Scientist: The target is an ankyrin repeat protein from an unclassified Nitrospira, possibly just one domain of it: MAGDTTGARQSVSGIANRSYLREAWQTILFVAAGHRDVQGVKDTIVSCPDQSLLRCHAYRDIPLDFLKDGNLAGAVEIAQTMGDCGGLPLLLIVVYLMDKGDLVRARETLPHIADDGIRTFILNMMDERQEKDRDRPDTSHP

The starting binder is a nanobody, numbered sequentially rather than by an antibody scheme: QVQLQESGGGLVQAGGSLRLSCAASGNTLSDTTIGWYRQAPGKEREFVAAISRRSSTLYADSVKGRFTISRDNAKNTVYLQMNSLKPEDTAVYYCASNFHPYWGQGTQVTVSS

Modelled complex:
């Protein structure tokens, strides 16, 4: 059954060897991502019994891949599902949108960012970008 | 396009300190966000720290309280001060503008136990 990750997730739950377990969960995740299956990616993240098996660095780009395919909502949903790992992906989504000049969607993404440090950093970048784009001297700036 | 060069890496004992430099040529750093990243052998590249145009900062949880990013626009340079180094900080460190995927050669940091 190509592309069906539900049965694979159930089979993996019985694996005791941690190296094989990590590899199996990563494979399931990347298969779902390769099929652009938002729900499959989210279900895989939620079903994984140990967050150390889903090392944040290995999965950082998955939400951005969905965004580049035109699915902002899916990208955000996946990043939010990543828990503590999702903060950097949400930052990358906002940076990508800002680089494309889509400040409206960048601002619409901001409420989904729970980490205060990341949100503050993004807000500062947005303010700095708007200041630069006005092409106007601002003598009130330090 | 900003061309960035990393320097300041080396061998240091655990608990020690290093300061990395990210120097720009061509364009000024004052108009860009600069980030530091690292890649250990056999691992994916990971975010370390970033500094915005007006010096707002962001740190990965693994380095908070130990690393400090700063910028000196007069010298067109961004610094990463790394204190209380641990063996797990061993990696090639890269700087990049605006979270851009372009990567230079980096600078090697090796922390011995």
């Amino acid at each position: 059954m190509a592309g069906d990750t539900t049965g694979a997730r159930q089979s993996v739950s019985g694996i005791a060897n941690r190296s094989y377990l990590r590899e199996a969960w990563q494979t399931i995740l990347f298969v779902a991502a390769g099929h652009r299956d938002v729900q499959g990616v989210k279900d895989t993240i939620v079903s994984c019994p140990d967050q150390s098996l889903l090392r944040c660095h290995a999965y950082r780009d998955i939400p951005l891949d969905f965004l580049k395919d035109g699915n902002l909502a899916g990208a955000v949903e996946i990043a939010q599902t990543m828990g503590d790992c999702g903060g950097l992906p949400l930052l990358l989504i906002v940076v990508y949108l800002m680089d494309k000049g889509d400040l409206v969607r960048a601002r619409e993404t901001l409420p989904h960012i729970a980490d205060d440090g990341i949100r503050t950093f993004i807000l500062n970048m947005m303010d700095e970008r708007q200041e630069k784009d006005r092409d106007r001297p601002d003598t009130s700036h330090p | 396009q900003v061309q960035l060069q990393e320097s300041g890496g080396g061998l240091v004992q655990a608990g020690g300190s290093l300061r990395l430099s990210c120097a720009a040529s061509g364009n000024t750093l004052s108009d860009t966000t600069i980030g530091w990243y690292r890649q250990a052998p056999g691992k994916e590249r990971e975010f370390v720290a970033a500094i915005s145009r007006r010096s707002s900062t962001l740190y990965a949880d693994s380095v908070k309280g130990r690393f400090t990013i700063s910028r000196d626009n007069a010298k067109n340079t961004v610094y990463l001060q790394m204190n209380s180094l641990k063996p797990e900080d061993t990696a090639v460190y890269y700087c990049a503008s605006n979270f851009h995927p372009y990567w230079g050669q980096g600078t090697q940091v090796t922390v011995s136990s």

Where does it sit?

Colleague: On a mostly helical surface. The target's Phe121 meets Thr33 from the binder's CDR1 and Ala50, Ser52, Ser56 and Leu58 from CDR2. In CDR3, Phe99 lies against the target's Leu91, Leu92, Val95 and Phe121, while the target's Asn124, Glu128 and Glu131 offer polar partners to CDR2. Every structure and outcome here is a model's prediction, not a measurement.

Scientist: In the first trial, the binder has leucine in place of Ile51. Is that worth keeping?

Colleague: No, predicted binding declines. Ile51 only grazes the target's Phe121, yet with leucine no reliable pose emerges. So marginal a contact doesn't explain the loss; isoleucine may help support CDR2.

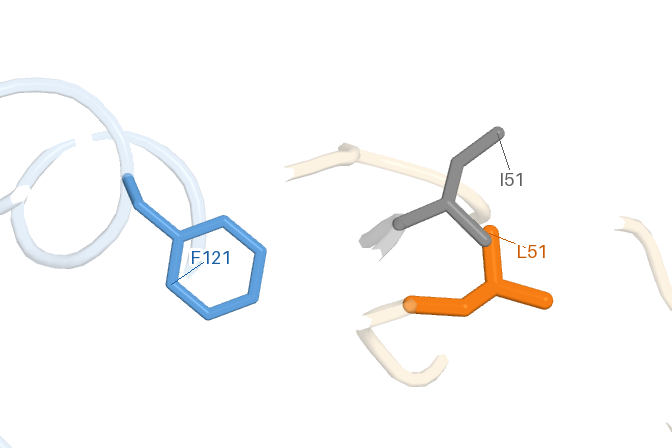
Leucine in place of Ile51 near the target's Phe121, with the old side chain gray, the new one orange and target residues blue. In every panel, a dashed line is a polar contact in that particular model; the discussion ignores those that don't recur across predictions.

Scientist: Are tyrosine in place of Thr57 and leucine in place of Phe99, together, bad news for binding?

Colleague: It's neutral news in the predictions. Either residue at binder position 57 just brushes the target's Phe121. The smaller Leu99 keeps the target's Leu91 and Leu92 but gives up Val95 and Phe121. The separate effects are unknown, and the starting design remains the parent sequence, the best so far.

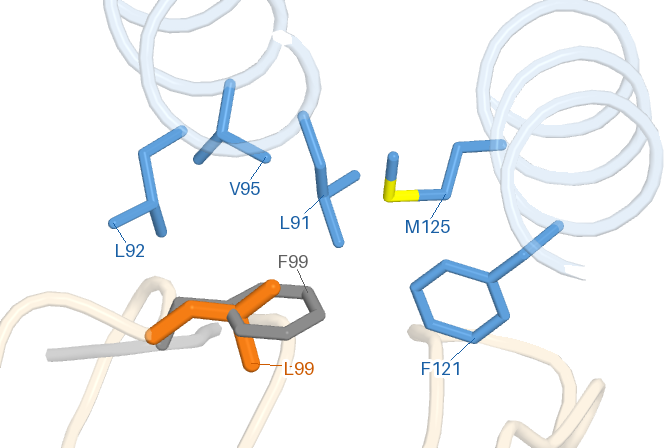
Leucine in place of Phe99, with the target's Leu91, Leu92, Val95, Phe121 and Met125.

Scientist: Does alanine in place of Ser52 weaken or strengthen the association?

Colleague: It greatly weakens the predicted association. Ser52 rests against the target's Phe121 and hydrogen bonds to Glu128, whereas the alanine variant has no dependable pose. Alanine lacks the hydroxyl, which suggests that this small polar group helps locate CDR2.

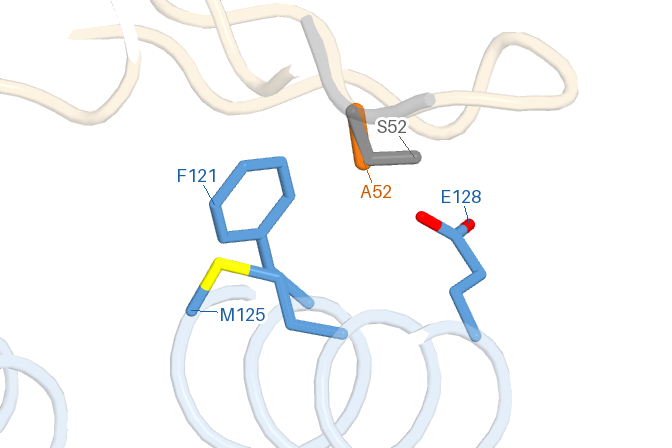
Alanine in place of Ser52, laid onto the earlier pose, with the target's Phe121, Met125 and Glu128.

Scientist: Could methionine in place of Asn98 boost affinity?

Colleague: Yes, it is predicted to. Asn98 hardly reaches the target's Val95 and Asp99, while methionine packs against Leu91. A flexible, nonpolar chain plausibly suits that hydrophobic patch better than an amide. The binder's His100 also gains a hydrogen bond to the target's Asp99, though framework contacts with the target's His57 and Arg60 are lost. Met98 joins the parent sequence.

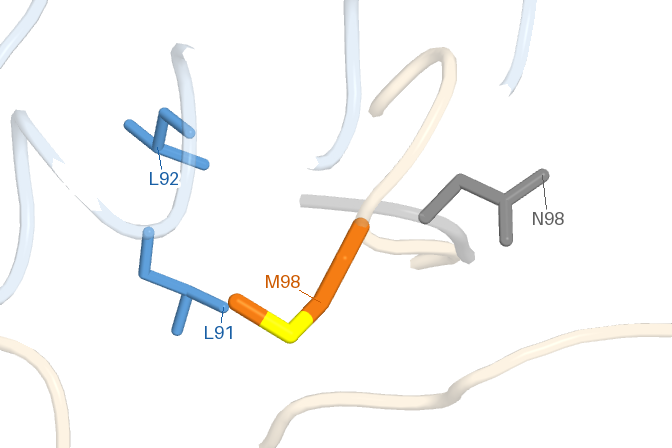
Methionine in place of Asn98, with the old binder laid onto the new pose beside the target's Leu91 and Leu92.

Scientist: Does proline in place of Thr33 undermine what the parent sequence does well?

Colleague: No, it keeps pace in the predictions. Thr33 now touches the target's Phe121 and Met125, and proline retains only Met125. The binder's Asp31 also loses a salt bridge to the target's Lys132, at no evident net cost. Threonine stays.

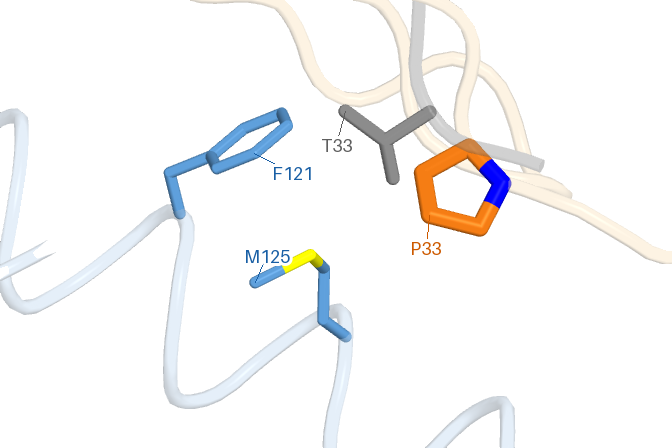
Proline in place of Thr33, with the target's Phe121 and Met125.

Scientist: Would lysine in place of Arg54, with leucine in place of Phe99, be worth adopting?

Colleague: Yes, predicted binding improves. Lys54 still lies against the target's Glu128, but lacks Arg54's backbone hydrogen bond to it and the salt bridge to Glu131. Leu99 keeps the contacts Phe99 now has with the target's Val95 and Asp99, and adds Tyr96. The binder's Glu44 picks up the target's Ala58, while His100 loses its hydrogen bond. Leucine may fit better beside Met98, but neither substitution can be credited alone. Both enter the parent sequence.

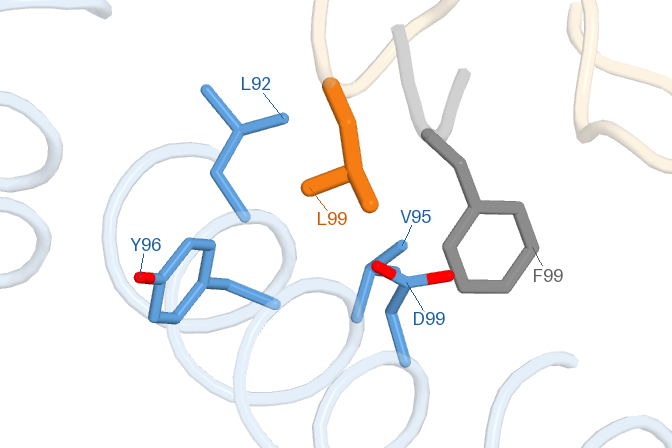
Leucine in place of Phe99, with the target's Leu92, Val95, Tyr96 and Asp99.

Scientist: Is isoleucine in place of Lys54 bad news?

Colleague: Yes, predicted binding suffers badly. Isoleucine meets the target's Asn124 instead of Glu128, and the pose shifts. Despite a new salt bridge from the binder's Arg53 to the target's Glu131, Ser56, Met98 and Leu99 lose their respective contacts with the target's Phe121, Leu92 and Tyr96. This acidic edge seems to suit long, positive side chains.

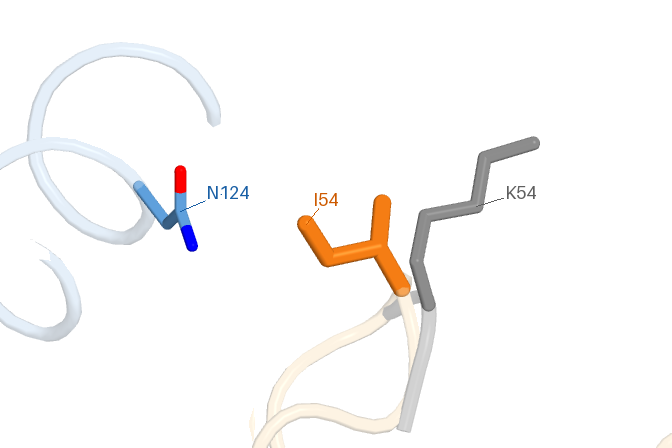
Isoleucine in place of Lys54, with the old binder laid onto the new pose beside the target's Asn124.

Scientist: Do leucine in place of Ala50 and asparagine in place of Ser52 strengthen or weaken the association?

Colleague: Together they weaken it sharply in the predictions. Both positions still touch the target's Phe121, and Asn52 keeps the hydrogen bond to Glu128 while adding Met125. The binder's Lys54 even gains a salt bridge to the target's Glu131. These contacts don't explain the drop. Crowding around Phe121 is possible, but either substitution could be responsible.

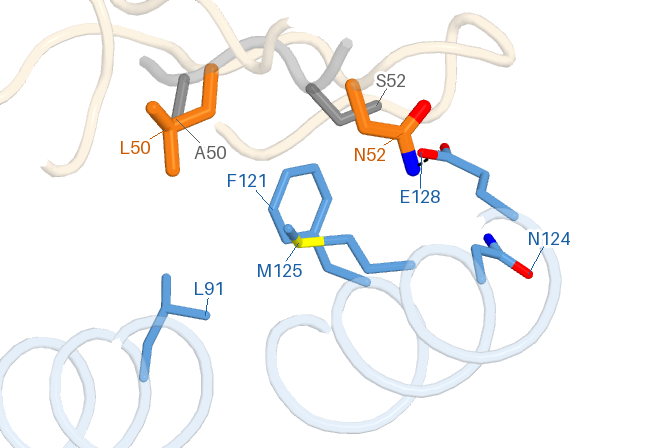
Leucine in place of Ala50 and asparagine in place of Ser52, with the target's Leu91, Phe121, Asn124, Met125 and Glu128.

Scientist: Could alanine in place of Ser56 raise affinity?

Colleague: No, it is expected to stay level. Alanine preserves the packing against the target's Phe121 and Asn124 while dropping a hydrogen bond to Glu128. This hydroxyl appears dispensable, although the parent sequence keeps it.

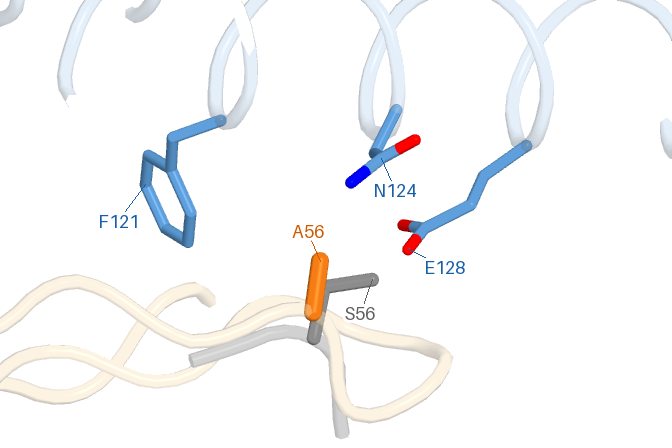
Alanine in place of Ser56, with the target's Phe121, Asn124 and Glu128.

Scientist: Does isoleucine in place of Thr57 undermine the parent sequence?

Colleague: Yes, predicted binding falls. Both residues merely skim the target's Phe121. In the framework, Arg45 gains the target's His57 and Glu44 loses the target's Ala58, but none of this clearly accounts for the result.

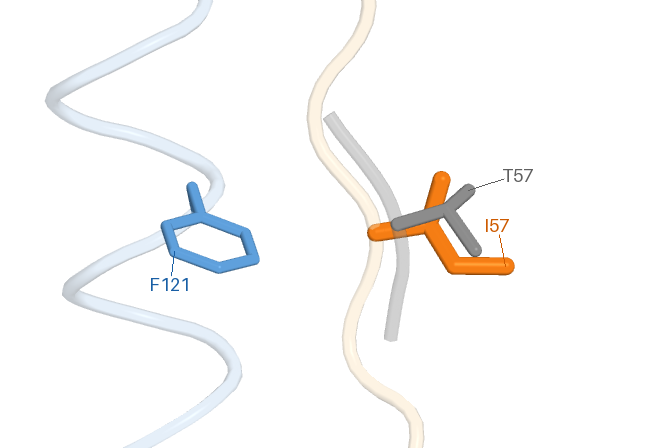
Isoleucine in place of Thr57, with the target's Phe121.

Scientist: Would tryptophan in place of Pro101 be worth keeping?

Colleague: Not especially; predicted binding barely changes. Pro101, in CDR3, scarcely touches the target's Arg60, while the large indole reaches Leu92 and Tyr96. Extra hydrophobic contact doesn't automatically pay, and proline stays.

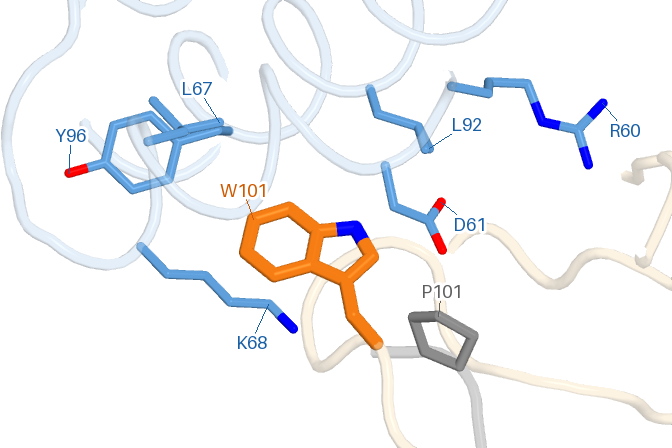
Tryptophan in place of Pro101, with target residues including Arg60, Leu92 and Tyr96.

Scientist: Is tyrosine in place of Ser56 bad news?

Colleague: Yes, modelled binding suffers. Tyrosine touches the target's Phe121, Asn124 and Glu128, without serine's hydrogen bond. Since alanine loses that bond harmlessly, the ring's bulk is the likelier problem.

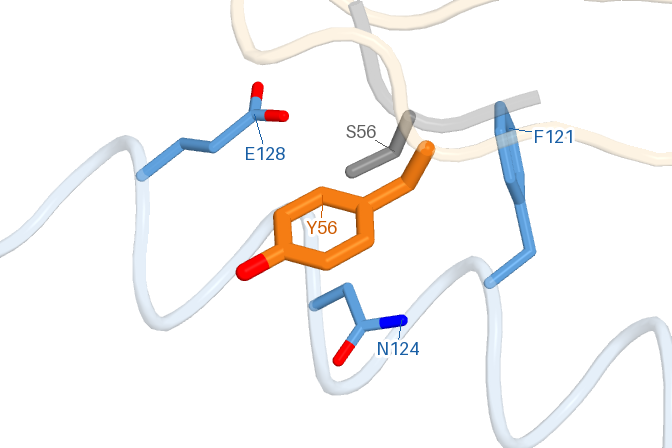
Tyrosine in place of Ser56, with the target's Phe121, Asn124 and Glu128.

Scientist: Does glycine in place of Ala50 weaken or strengthen the association?

Colleague: It is predicted to weaken it greatly. Without alanine's methyl, the position all but loses the target's Phe121. The binder's Met98 also comes off the target's Leu91 and Leu92, and Leu99 off Tyr96. Those wider losses suggest alanine helps hold the binding face in shape.

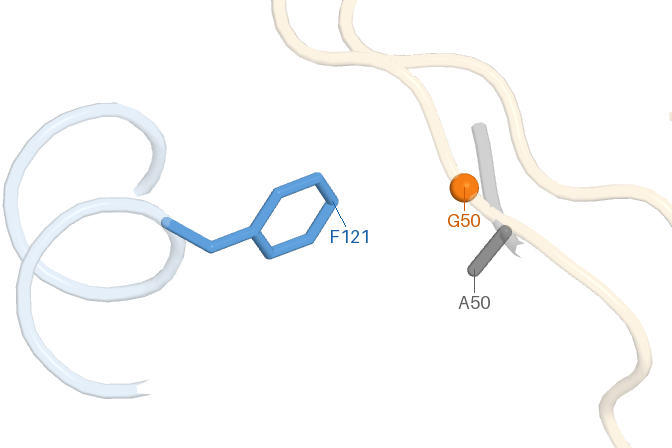
Glycine in place of Ala50, with the target's Phe121.

Scientist: Could isoleucine in place of Leu58 boost affinity?

Colleague: No, the prediction is a reduction. Isoleucine keeps the target's Ile118 and Phe121 but trades Gly117 for Leu91, and the pose shifts. The binder's Ser52 and Lys54 lose their hold on the target's Glu128, and new contacts from Thr33 and Glu46 apparently don't compensate. Branching nearer the backbone may seat CDR2 differently.

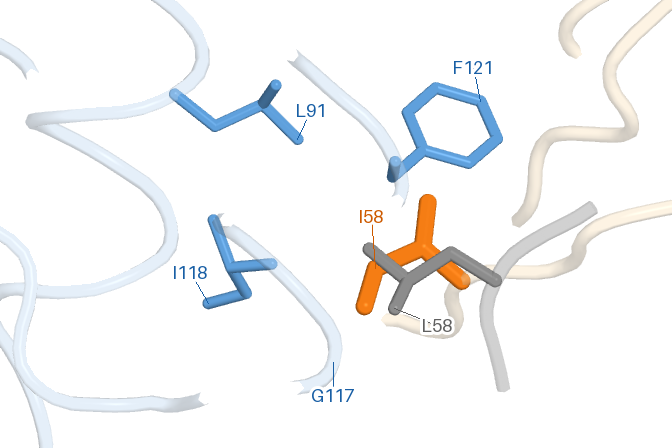
Isoleucine in place of Leu58, with the target's Leu91, Gly117, Ile118 and Phe121.

Scientist: Does proline in place of Thr33 undermine the current parent sequence, with its Lys54 and Leu99?

Colleague: No, it builds on it, improving predicted binding. Here threonine packs only against the target's Phe121, whereas proline spans Val95, Phe121 and Met125, though the binder's Ala50 loses its Phe121 contact. The compact nonpolar ring seems to suit this hollow. Its earlier neutral result suggests the benefit depends on the rest of the binder. Pro33 is carried forward.

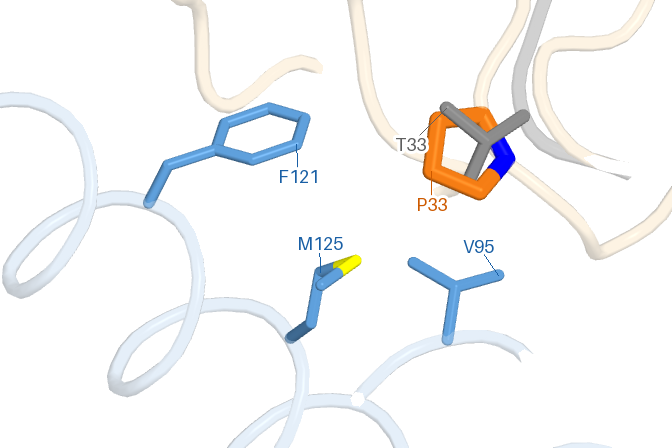
Proline in place of Thr33, with the target's Val95, Phe121 and Met125.

Scientist: Would proline in place of Ser52 be worth adopting?

Colleague: No, predicted binding declines. Proline touches the target's Phe121 and Met125 but cannot make serine's hydrogen bond to Glu128. The binder's Arg53 also loses a bond to that glutamate's backbone, and Ser56 leaves Phe121. Taken with the alanine and asparagine variants, this suggests the position needs both small size and a hydrogen bond donor.

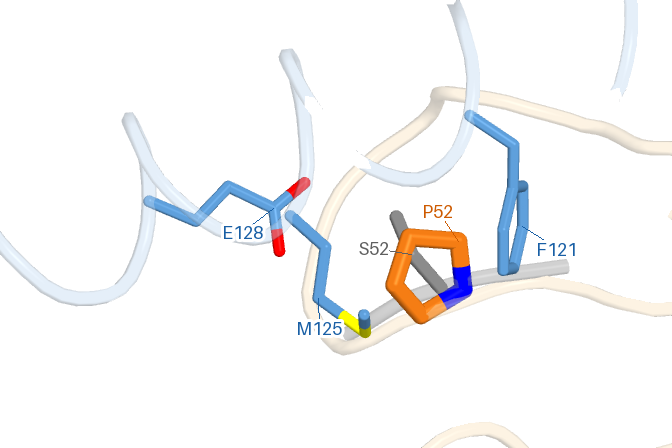
Proline in place of Ser52, with the target's Phe121, Met125 and Glu128.

Scientist: Is tryptophan in place of Thr57 bad news?

Colleague: No, the predicted effect is neutral. Like threonine, it only grazes the target's Phe121, so it may point mostly away. Size alone therefore can't explain isoleucine's result here. Threonine stays.

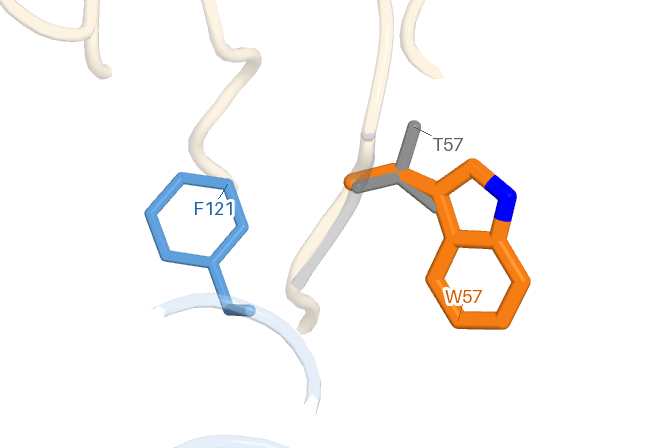
Tryptophan in place of Thr57, with the target's Phe121.

Scientist: Does glutamate in place of Pro33 strengthen or weaken the association?

Colleague: It weakens it in the predictions. Glutamate keeps the target's Met125 and forms a salt bridge with Arg129, but gives up Val95 and Phe121. The binder's Arg53 also ends up near that arginine's like charge. The salt bridge seems a poor exchange for nonpolar packing.

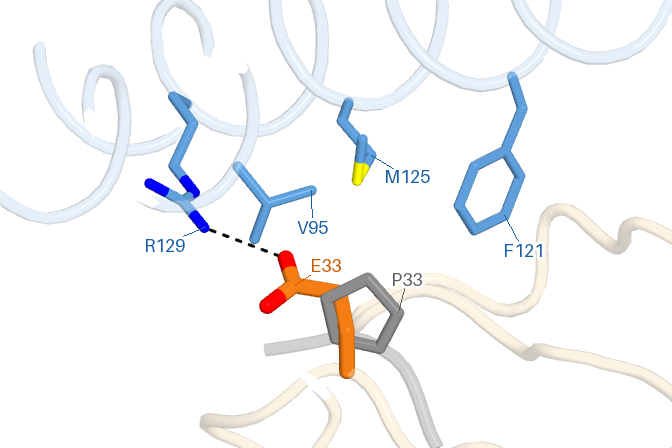
Glutamate in place of Pro33, with the target's Val95, Phe121, Met125 and Arg129.

Scientist: Which design comes out best overall?

Colleague: The one carrying Pro33, Lys54, Met98 and Leu99, which has a confidently modelled interface and far better predicted binding than the start: QVQLQESGGGLVQAGGSLRLSCAASGNTLSDTPIGWYRQAPGKEREFVAAISRKSSTLYADSVKGRFTISRDNAKNTVYLQMNSLKPEDTAVYYCASMLHPYWGQGTQVTVSS

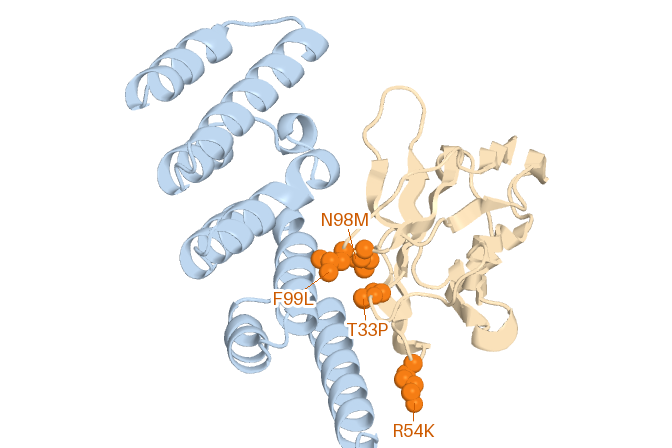
The whole final complex, with the target pale blue, the binder pale orange and side chains that differ from the start as orange spheres.

Scientist: So what does this target want from a binder?

Colleague: The predictions favor a close fit around the target's Phe121. On the binder, that means compact, nonpolar Pro33, leucine at 58, a small serine or alanine at 56, and alanine retained at 50. In CDR3 they favor nonpolar side chains: Met98 against the target's Leu91 and Leu92, and Leu99, adopted alongside Lys54, against Val95 and Tyr96. At the acidic edge, they favor Ser52 bonding to the target's Glu128 and a long, positive residue at binder position 54, where lysine reaches Glu131 in the final model.

They argue against removing Ser52's hydroxyl or Ala50's methyl, enlarging both residues together, and putting glutamate at 33, isoleucine at 54 or 57, or tyrosine at 56. Even exchanging leucine and isoleucine at 51 or 58 is disfavored. Large aromatics at 57 or 101 bring no predicted gain, so fit appears to matter more than added contact.